Interviewer: A methionine on a helix sits at the centre of this site. What is the target, and what faces it?

Designer: The target is a DUF541 domain-containing protein from Bacteroidota, and the binder is a nanobody. All structures and outcomes here are computed, and none is confirmed by experiment.

Interviewer: Numbering runs sequentially along each chain, with no antibody scheme. The target is: MKKLALFLLPFISFCGMSQTKNFIDQAHLETTAKVDTLVSPDRIYLNITISEKDTKGKISPEELENNMNNKLKSMGIATDKQLVLKDLSSNFQKYFFKQQDIQKSKNYSLVVNSALTAGKVMMGLEQINISNISLEKTEYANMESLLLTLKSKAIKKAKMQALAMTKPLNQALGNALYISDNSNFMNPYNNRMLGIQMKTAKASQENDSLPPIDIEFEKILVETEVRVVFKLD

The starting nanobody is: QVQLQESGGGLVQAGGSLRLSCAASGSISSNNLMGWYRQAPGKQREFVAISGRTSVLYAGSVKGRFTISRDNAKNTVYLQMNSLEPEDTAVYYCNVDRGSGNYWGQGTQVTVSA

Co-folded model of the target and the binder:
Amino acid sequence: MKKLALFLLPFISFCGMSQTKNFIDQAHLETTAKVDTLVSPDRIYLNITISEKDTKGKISPEELENNMNNKLKSMGIATDKQLVLKDLSSNFQKYFFKQQDIQKSKNYSLVVNSALTAGKVMMGLEQINISNISLEKTEYANMESLLLTLKSKAIKKAKMQALAMTKPLNQALGNALYISDNSNFMNPYNNRMLGIQMKTAKASQENDSLPPIDIEFEKILVETEVRVVFKLD
Amino acid sequence: QVQLQESGGGLVQAGGSLRLSCAASGSISSNNLMGWYRQAPGKQREFVAISGRTSVLYAGSVKGRFTISRDNAKNTVYLQMNSLEPEDTAVYYCNVDRGSGNYWGQGTQVTVSA
Repeated sequence: MKKLALFLLPFISFCGMSQTKNFIDQAHLETTAKVDTLVSPDRIYLNITISEKDTKGKISPEELENNMNNKLKSMGIATDKQLVLKDLSSNFQKYFFKQQDIQKSKNYSLVVNSALTAGKVMMGLEQINISNISLEKTEYANMESLLLTLKSKAIKKAKMQALAMTKPLNQALGNALYISDNSNFMNPYNNRMLGIQMKTAKASQENDSLPPIDIEFEKILVETEVRVVFKLD
Repeated sequence: QVQLQESGGGLVQAGGSLRLSCAASGSISSNNLMGWYRQAPGKQREFVAISGRTSVLYAGSVKGRFTISRDNAKNTVYLQMNSLEPEDTAVYYCNVDRGSGNYWGQGTQVTVSA
């Protein structure tokens, strides 16, 4: 048993020697700072499915497509840039609820800039008997720029924290010796069925008002954390 | 070809209520969108509420306080405005969207005093 204990002691010592040799052999201060923000989505992607079934076979798929395109244009949508026909073979099972709709339908992706515009699109397309519309996803268009801004703010916060610690010691804060960062964002969208498919809801007993479309997009949490090692003196 | 006449604006104290009406003449169907926009001095015209055939849509700032309703037999759209705030002060415009074109009323002034 002493031989086993002796072998363990040397291995423990070598593990200790393999600990991070601090590449900073000078007086230093390490601090971390985290910043975050909430942003509203400004890109909303809608899945739109048109089918001959929607017109009971009276209007061809090409005519339905033309009607949709014209309606979207009348709402100020640049369909040549904002509307895309999806590849049915690659996305087929993700976008259909019933097998029988597969043979006579076209699927589109439409990007709009706000929940309000998404609601108006749904109402406008309903006017021409296009009601198979669902939310695909939401995005924030300037995410890359936002992340750079958050990194800058996090570094400023780390410096402020470091200065608060050096002042009581009468020490000067030097240059940064090491910087690392980690950035995350979370898009916690709730997949809510669009109001066009909802059962009638009464807002009041007066005038039997139509049910409101309830379109709500959760804000995206974006955060950055930095670790900065400053030289002292 | 479509003429719109708003009524029901006026002066009201904060917390009060008003009901706007807009009668449309000309060729209007129940599939047309009818609604309300507003414009405060020095600001862009903004959406308030719209009624379609099977549903309605509200701007977030008025949801829960305003109710849009429609009488298709009279080609008239209403806006019941409750719990009015000074920020609701604006000229309110009726709108009809026929798909091929938008038609606007002349507007009615709503003023909400503190």

How do they meet?

Designer: That methionine, Met123, is surrounded by the binder's Leu33 in CDR1 and Ile50 and Leu57 in CDR2. The binder's Val56 forms backbone hydrogen bonds with target Pro211 and Ile213, while its framework Phe47 rests on target Leu116.

Interviewer: How does the nanobody with Thr54Ser + Gly99Ser compare with the start in predicted affinity?

Designer: It outperforms the start and becomes the best design so far. Ser54 in CDR2 keeps threonine's hydrogen bond to target Glu126, while position 99 in CDR3 loses its faint contacts. The binder's Arg53 gains contacts with target Glu126 and Asn129, and its Asn31 with target Gln127. These may explain the gain, though neither mutation can be credited alone.

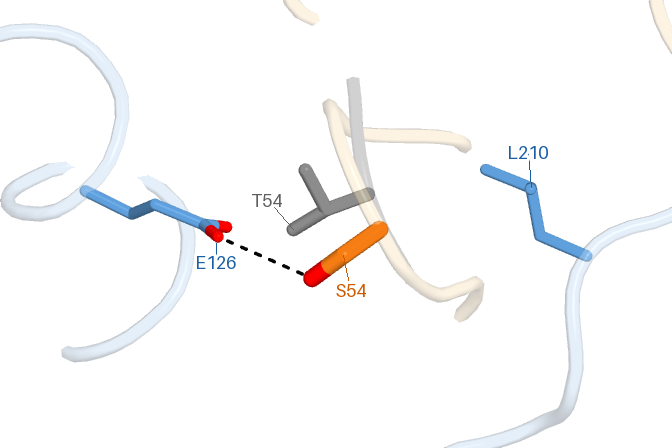
Thr54Ser beside target Glu126 and Leu210, with the old side chain gray, the new one orange and target residues blue. Here and below, any dashes link polar atoms that lie close in one sampled model; a bond that most other predictions lack is treated as absent in the text.

Interviewer: Would adding Ser55Phe + Val56Tyr leave binding unaffected in the model?

Designer: No, predicted binding drops sharply, and no reliable pose emerges. Ser55 lies against target Ile213, and Val56 against target Leu210 and Pro212. Two aromatic rings may crowd the backbone pairing there.

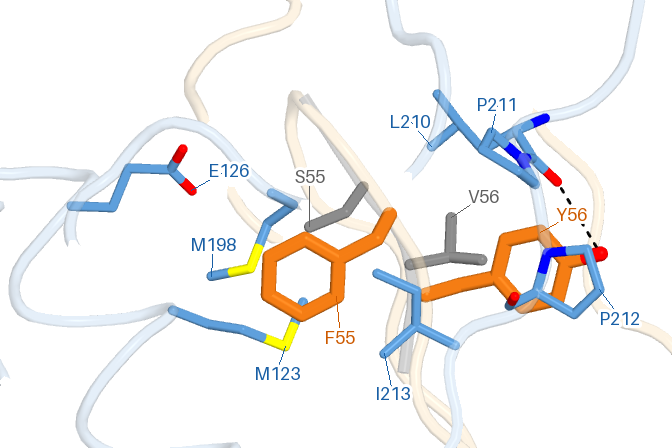
Ser55Phe + Val56Tyr near target Leu210, Pro211, Pro212 and Ile213.

Interviewer: Does the Ala59Val + Asp97Tyr candidate hold on more tightly?

Designer: Seemingly not; its modelled grip loosens greatly, and its placement is uncertain. Ala59 only grazes target Leu116, but Asp97 in CDR3 has a salt bridge with target Lys71. A neutral tyrosine cannot replace that charge, which may contribute.

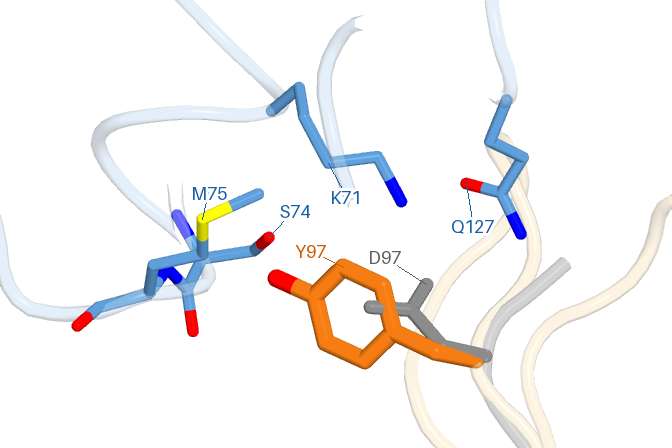
Asp97Tyr laid onto the earlier pose, near target Lys71 and Gln127.

Interviewer: Where does Asn32Leu + Leu57Met stand against the best design so far?

Designer: It matches it closely in predicted affinity and is not kept. Position 32 skims target Gln127 either way. Flexible, nonpolar Met57 still covers target Gly119, Lys120 and Met123, though not Leu116. The binder's Leu33 gains target Gly124, while its Asn31 loses target Gln127 and its Arg53 loses a salt bridge to target Glu126.

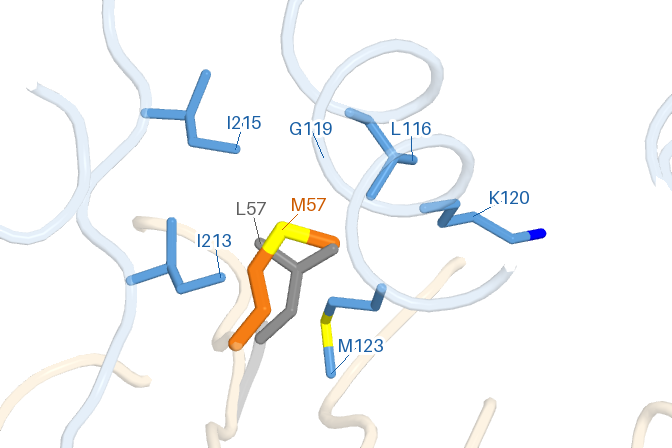
Leu57Met among target Leu116, Gly119, Lys120 and Met123.

Interviewer: Is it true that Ser54Leu + Ser55Trp would make no difference?

Designer: No, predicted binding rises, and both mutations carry forward. Leu54 gives up the hydrogen bond to target Glu126 for glancing contacts, while Trp55 keeps target Ile213 and reaches Lys199. The broad indole surface may outweigh that loss, along with contacts shed by the binder's Arg53 and Tyr58, but its effect is not isolated.

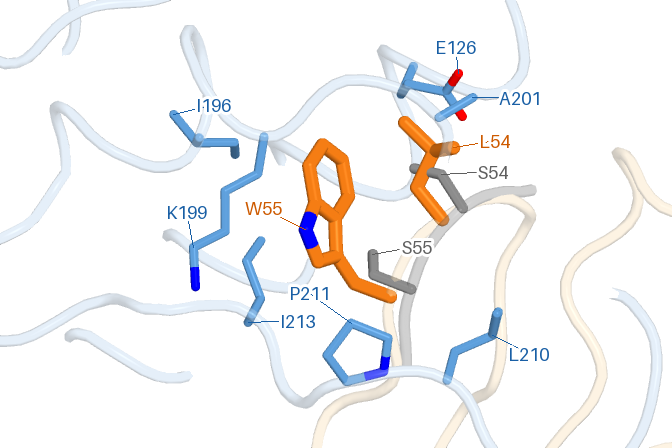
Ser54Leu + Ser55Trp near target Glu126, Lys199 and Ile213.

Interviewer: Does Leu57Tyr + Ser99Gly tighten the hold?

Designer: Seemingly not; the predicted hold is far weaker, with no dependable pose. Ser99 has no steady contact to lose, whereas Leu57 nestles among target Leu116, Gly119, Lys120, Met123 and Ile213. Tyrosine may be too bulky in this setting.

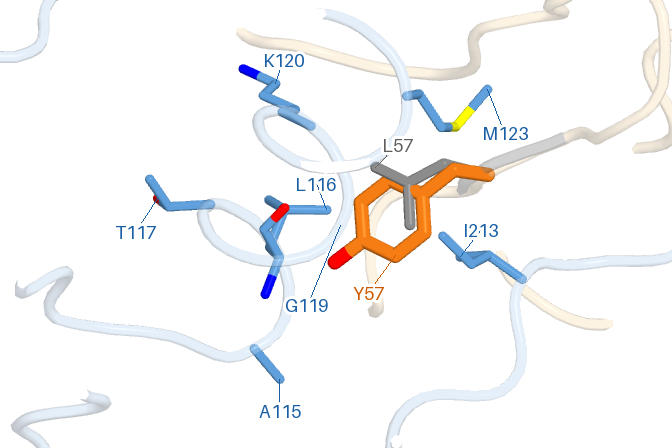
Leu57Tyr laid onto the earlier pose, among target Leu116, Gly119 and Met123.

Interviewer: How does Leu57Tyr + Ser100Val compare?

Designer: It falls far short of the best design so far in predicted affinity, and cannot be placed reliably. Ser100 in CDR3 has no lasting target contact, so suspicion again falls on replacing the closely packed leucine.

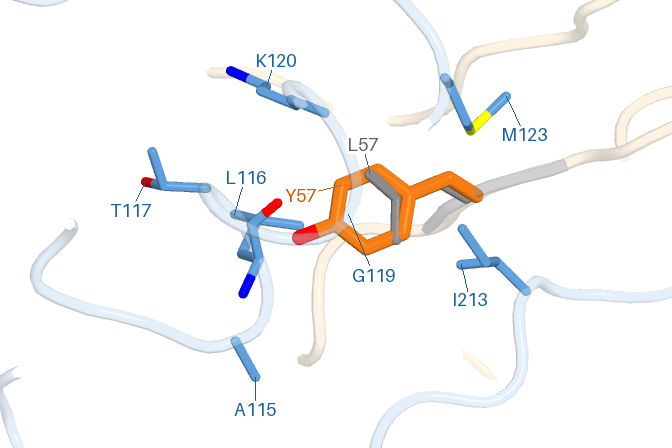
Leu57Tyr overlaid on the earlier pose, beside target Lys120, Met123 and Ile213.

Interviewer: Would Leu54Thr + Leu57Tyr leave binding as it is?

Designer: No, computed binding drops steeply, and the pose is unresolved. Threonine restores the hydroxyl that bonds to target Glu126 in the starting design, but that apparently cannot offset disturbing Leu57's seat on the target helix.

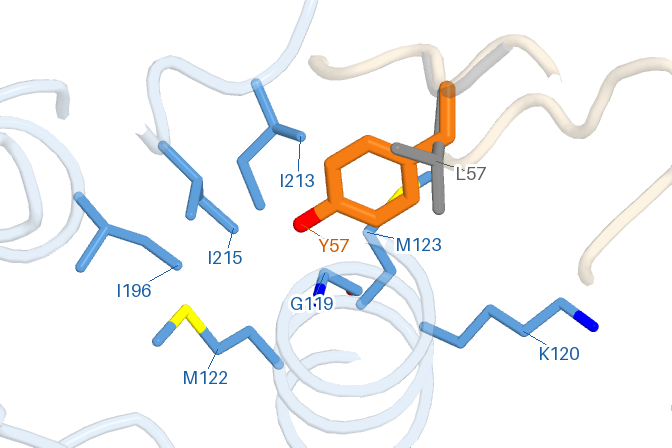
Leu57Tyr laid onto the earlier pose, near target Gly119, Met123 and Ile215.

Interviewer: Does Tyr58Phe + Asn102Lys grip more firmly?

Designer: Seemingly not; its predicted grip loosens, and it docks differently. Beforehand, Tyr58 brushes target Leu116 and Pro212, and Asn102 in CDR3 brushes target Ser74. Afterwards, Phe58 pairs its backbone with target Ile196, and Lys102 lies against target Leu210. These contacts belong to another arrangement, so they say little about either side chain in the original one.

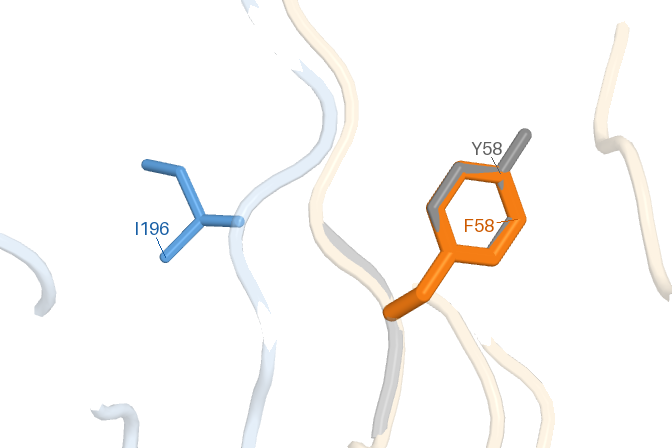
Tyr58Phe beside target Ile196, with the old binder laid onto the new pose.

Interviewer: How does Asn31Gln + Leu54Tyr measure up to the best design so far?

Designer: Its predicted affinity is about the same, so it is set aside. The longer Gln31 in CDR1 turns a light touch on target Gln127 into a hydrogen bond to its backbone. Tyr54 settles against target Glu126, Met198, Ala201 and Lys202, where leucine makes only loose contact. The added contacts bring no evident benefit.

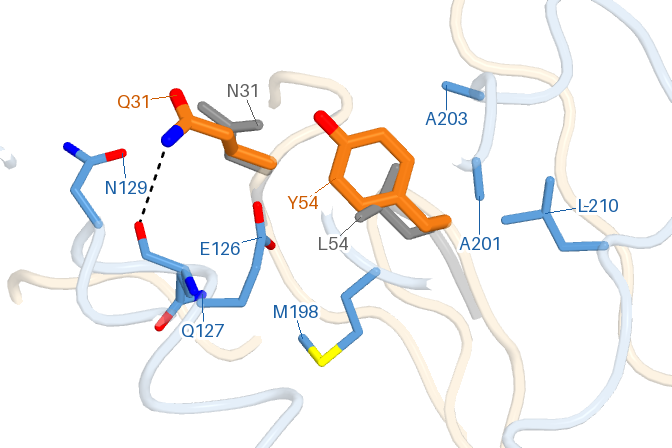
Asn31Gln + Leu54Tyr near target Glu126, Gln127, Met198 and Ala201.

Interviewer: Is binding unaffected by Leu33Ile + Leu57Tyr?

Designer: No, it is expected to fall greatly, and no trustworthy pose appears. Both leucines touch target Met123, so branching closer to the backbone at 33 and a ring at 57 may disturb that cluster from two sides.

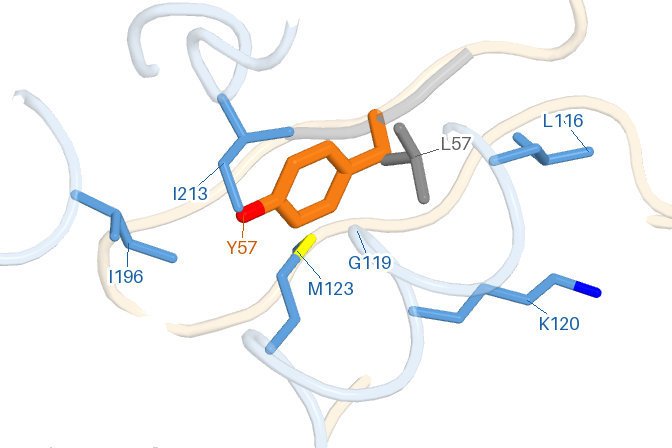
Leu57Tyr overlaid on the earlier pose, near target Leu116, Met123 and Ile196.

Interviewer: Does Ile50Tyr + Leu57Phe hold the target more tightly?

Designer: Seemingly not; the modelled hold is much looser. Tyr50 nearly loses isoleucine's contact with target Met123, and Phe57 keeps the helix but loses target Ile213. The rings may fit less snugly, despite new contacts from the binder's Tyr58 to target Pro212 and its Lys63 to target Asp214.

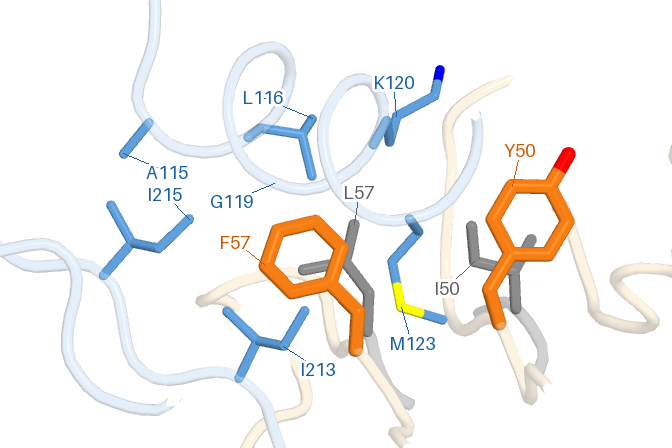
Ile50Tyr + Leu57Phe among target Leu116, Lys120, Met123 and Ile213.

Interviewer: How does the Ser51Leu + Tyr58Leu candidate compare?

Designer: Its predicted affinity is far below that of the best design so far. Leu51 in CDR2 presses on target Leu210, which serine only skims, and the binder's Ile50 gains target Lys120. Leu58 loses a faint touch on target Pro212. These contacts do not explain so large a drop.

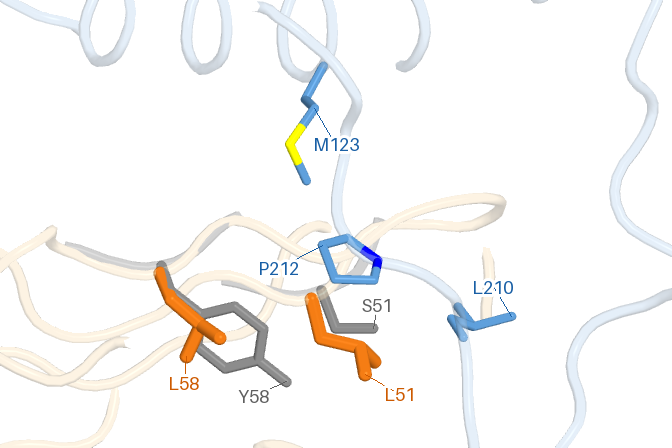
Ser51Leu + Tyr58Leu near target Met123, Leu210 and Pro212.

Interviewer: Would Ile50Leu + Leu57Gln leave binding unchanged?

Designer: No, predicted binding falls heavily. Leu50 still meets target Met123, and Gln57 keeps most of leucine's packing while hydrogen bonding to the backbone of target Leu116 and Lys120. The contacts look favorable, so the cause is unclear; burying a polar amide may cost more than those bonds repay.

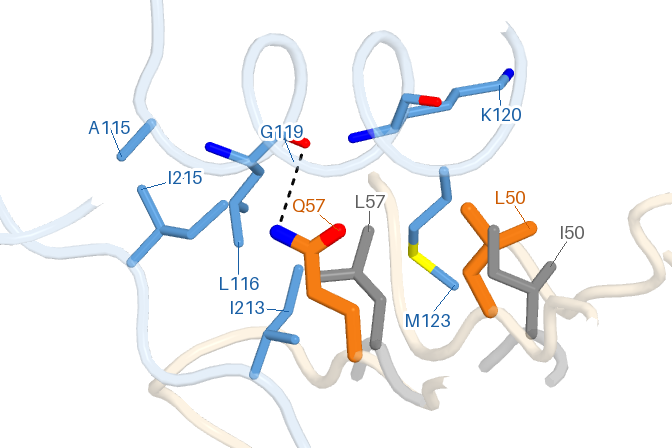
Ile50Leu + Leu57Gln beside target Leu116, Lys120 and Met123.

Interviewer: Does Leu57Ile + Tyr58Arg strengthen the grip?

Designer: Seemingly not; the computed grip is far weaker, with no settled pose. Isoleucine's branching may suit the surface around target Gly119 poorly, and arginine brings a charge near the target's nonpolar Leu116 and Pro212. Either could be responsible.

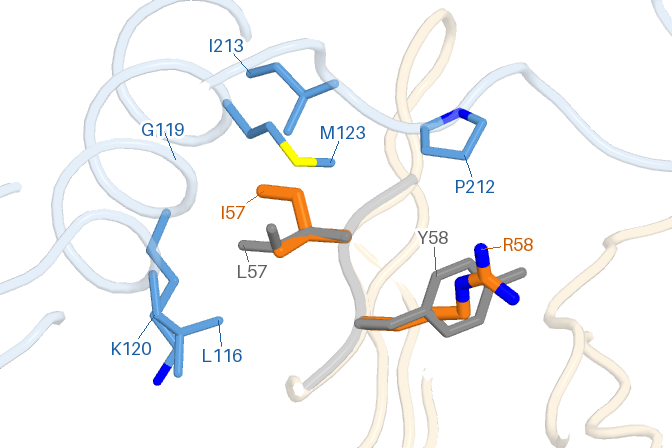
Leu57Ile + Tyr58Arg laid onto the earlier pose, near target Leu116, Gly119 and Pro212.

Interviewer: Where does Ser51Asn + Gly52Pro stand?

Designer: It trails the best design so far by a wide predicted margin, and its position is uncertain. Both original residues lightly touch target Met123 and Leu210. Proline restricts the backbone where glycine frees it, so CDR2 may lose its shape.

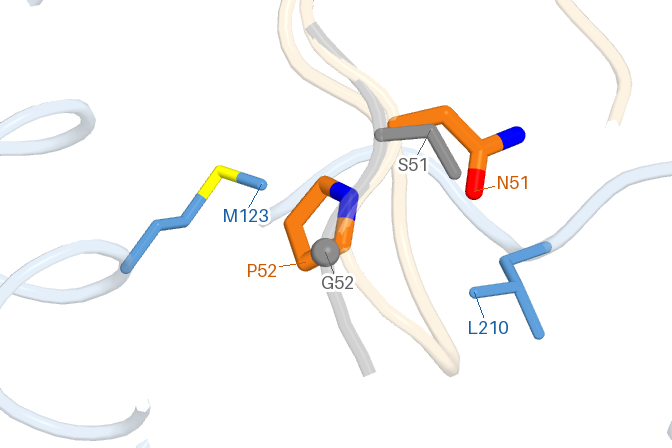
Ser51Asn + Gly52Pro laid onto the earlier pose, beside target Met123 and Leu210.

Interviewer: Is it true that Trp55Ser + Leu57Tyr would leave binding unaffected?

Designer: No, predicted binding rises, and both mutations are kept. The pose shifts, and Ser55 touches target Ile196 in place of tryptophan's Lys199 and Ile213. Tyr57 gives up target Leu116, Lys120 and Met123, lies against Gly119, Ile213 and Ile215, and hydrogen bonds to the backbone of Ile215. The binder's framework Tyr37 takes up target Leu116 and Lys120, while salt bridges to target Glu126 and Lys71 disappear.

Every earlier Tyr57 candidate also carries Trp55. Since both positions can reach target Ile213, I infer that two large rings compete for room, and serine relieves the crowding.

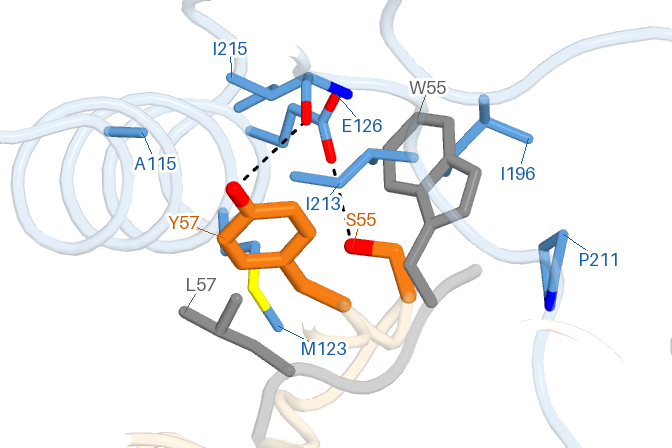
Trp55Ser + Leu57Tyr near target Ile196, Ile213 and Ile215.

Interviewer: Which design is best overall?

Designer: That last candidate, which is predicted to bind far better than the start. Its net mutations are Thr54Leu + Leu57Tyr + Gly99Ser, with position 55 back to serine. Its sequence is: QVQLQESGGGLVQAGGSLRLSCAASGSISSNNLMGWYRQAPGKQREFVAISGRLSVYYAGSVKGRFTISRDNAKNTVYLQMNSLEPEDTAVYYCNVDRSSGNYWGQGTQVTVSA

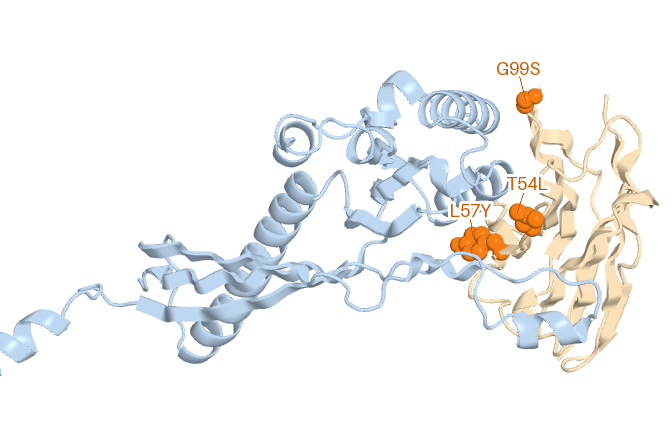
The whole final complex, with the target pale blue, the binder pale orange and side chains that differ from the start as orange spheres.

Interviewer: What does this target want from a binder?

Designer: The predictions favor nonpolar cover for the target helix: the binder's aliphatic Leu33 and Ile50 against Lys120 and Met123, and its aromatic Tyr37 and Phe47 against Leu116. Its compact Val56 pairs backbone to backbone with target Pro211 and Ile213. Around this core in the final model, the binder's Asp97 and Lys63 form salt bridges with target Lys120 and Asp214, and its Asn31 and Arg53 hydrogen bond with target Gln127.

Binder positions 55 and 57 are best chosen together. Leucine at 57 accommodates tryptophan at 55, but the predictions prefer tyrosine reaching target Ile215 with a small serine at 55. Position 54 tolerates varied side chains.

The predictions disfavor Trp55 together with Tyr57. More tentatively, because the mutations come in pairs, they disfavor rings at 50 or 56, larger residues at 51, proline at 52, glutamine or isoleucine at 57, and replacing Tyr58 or Asp97.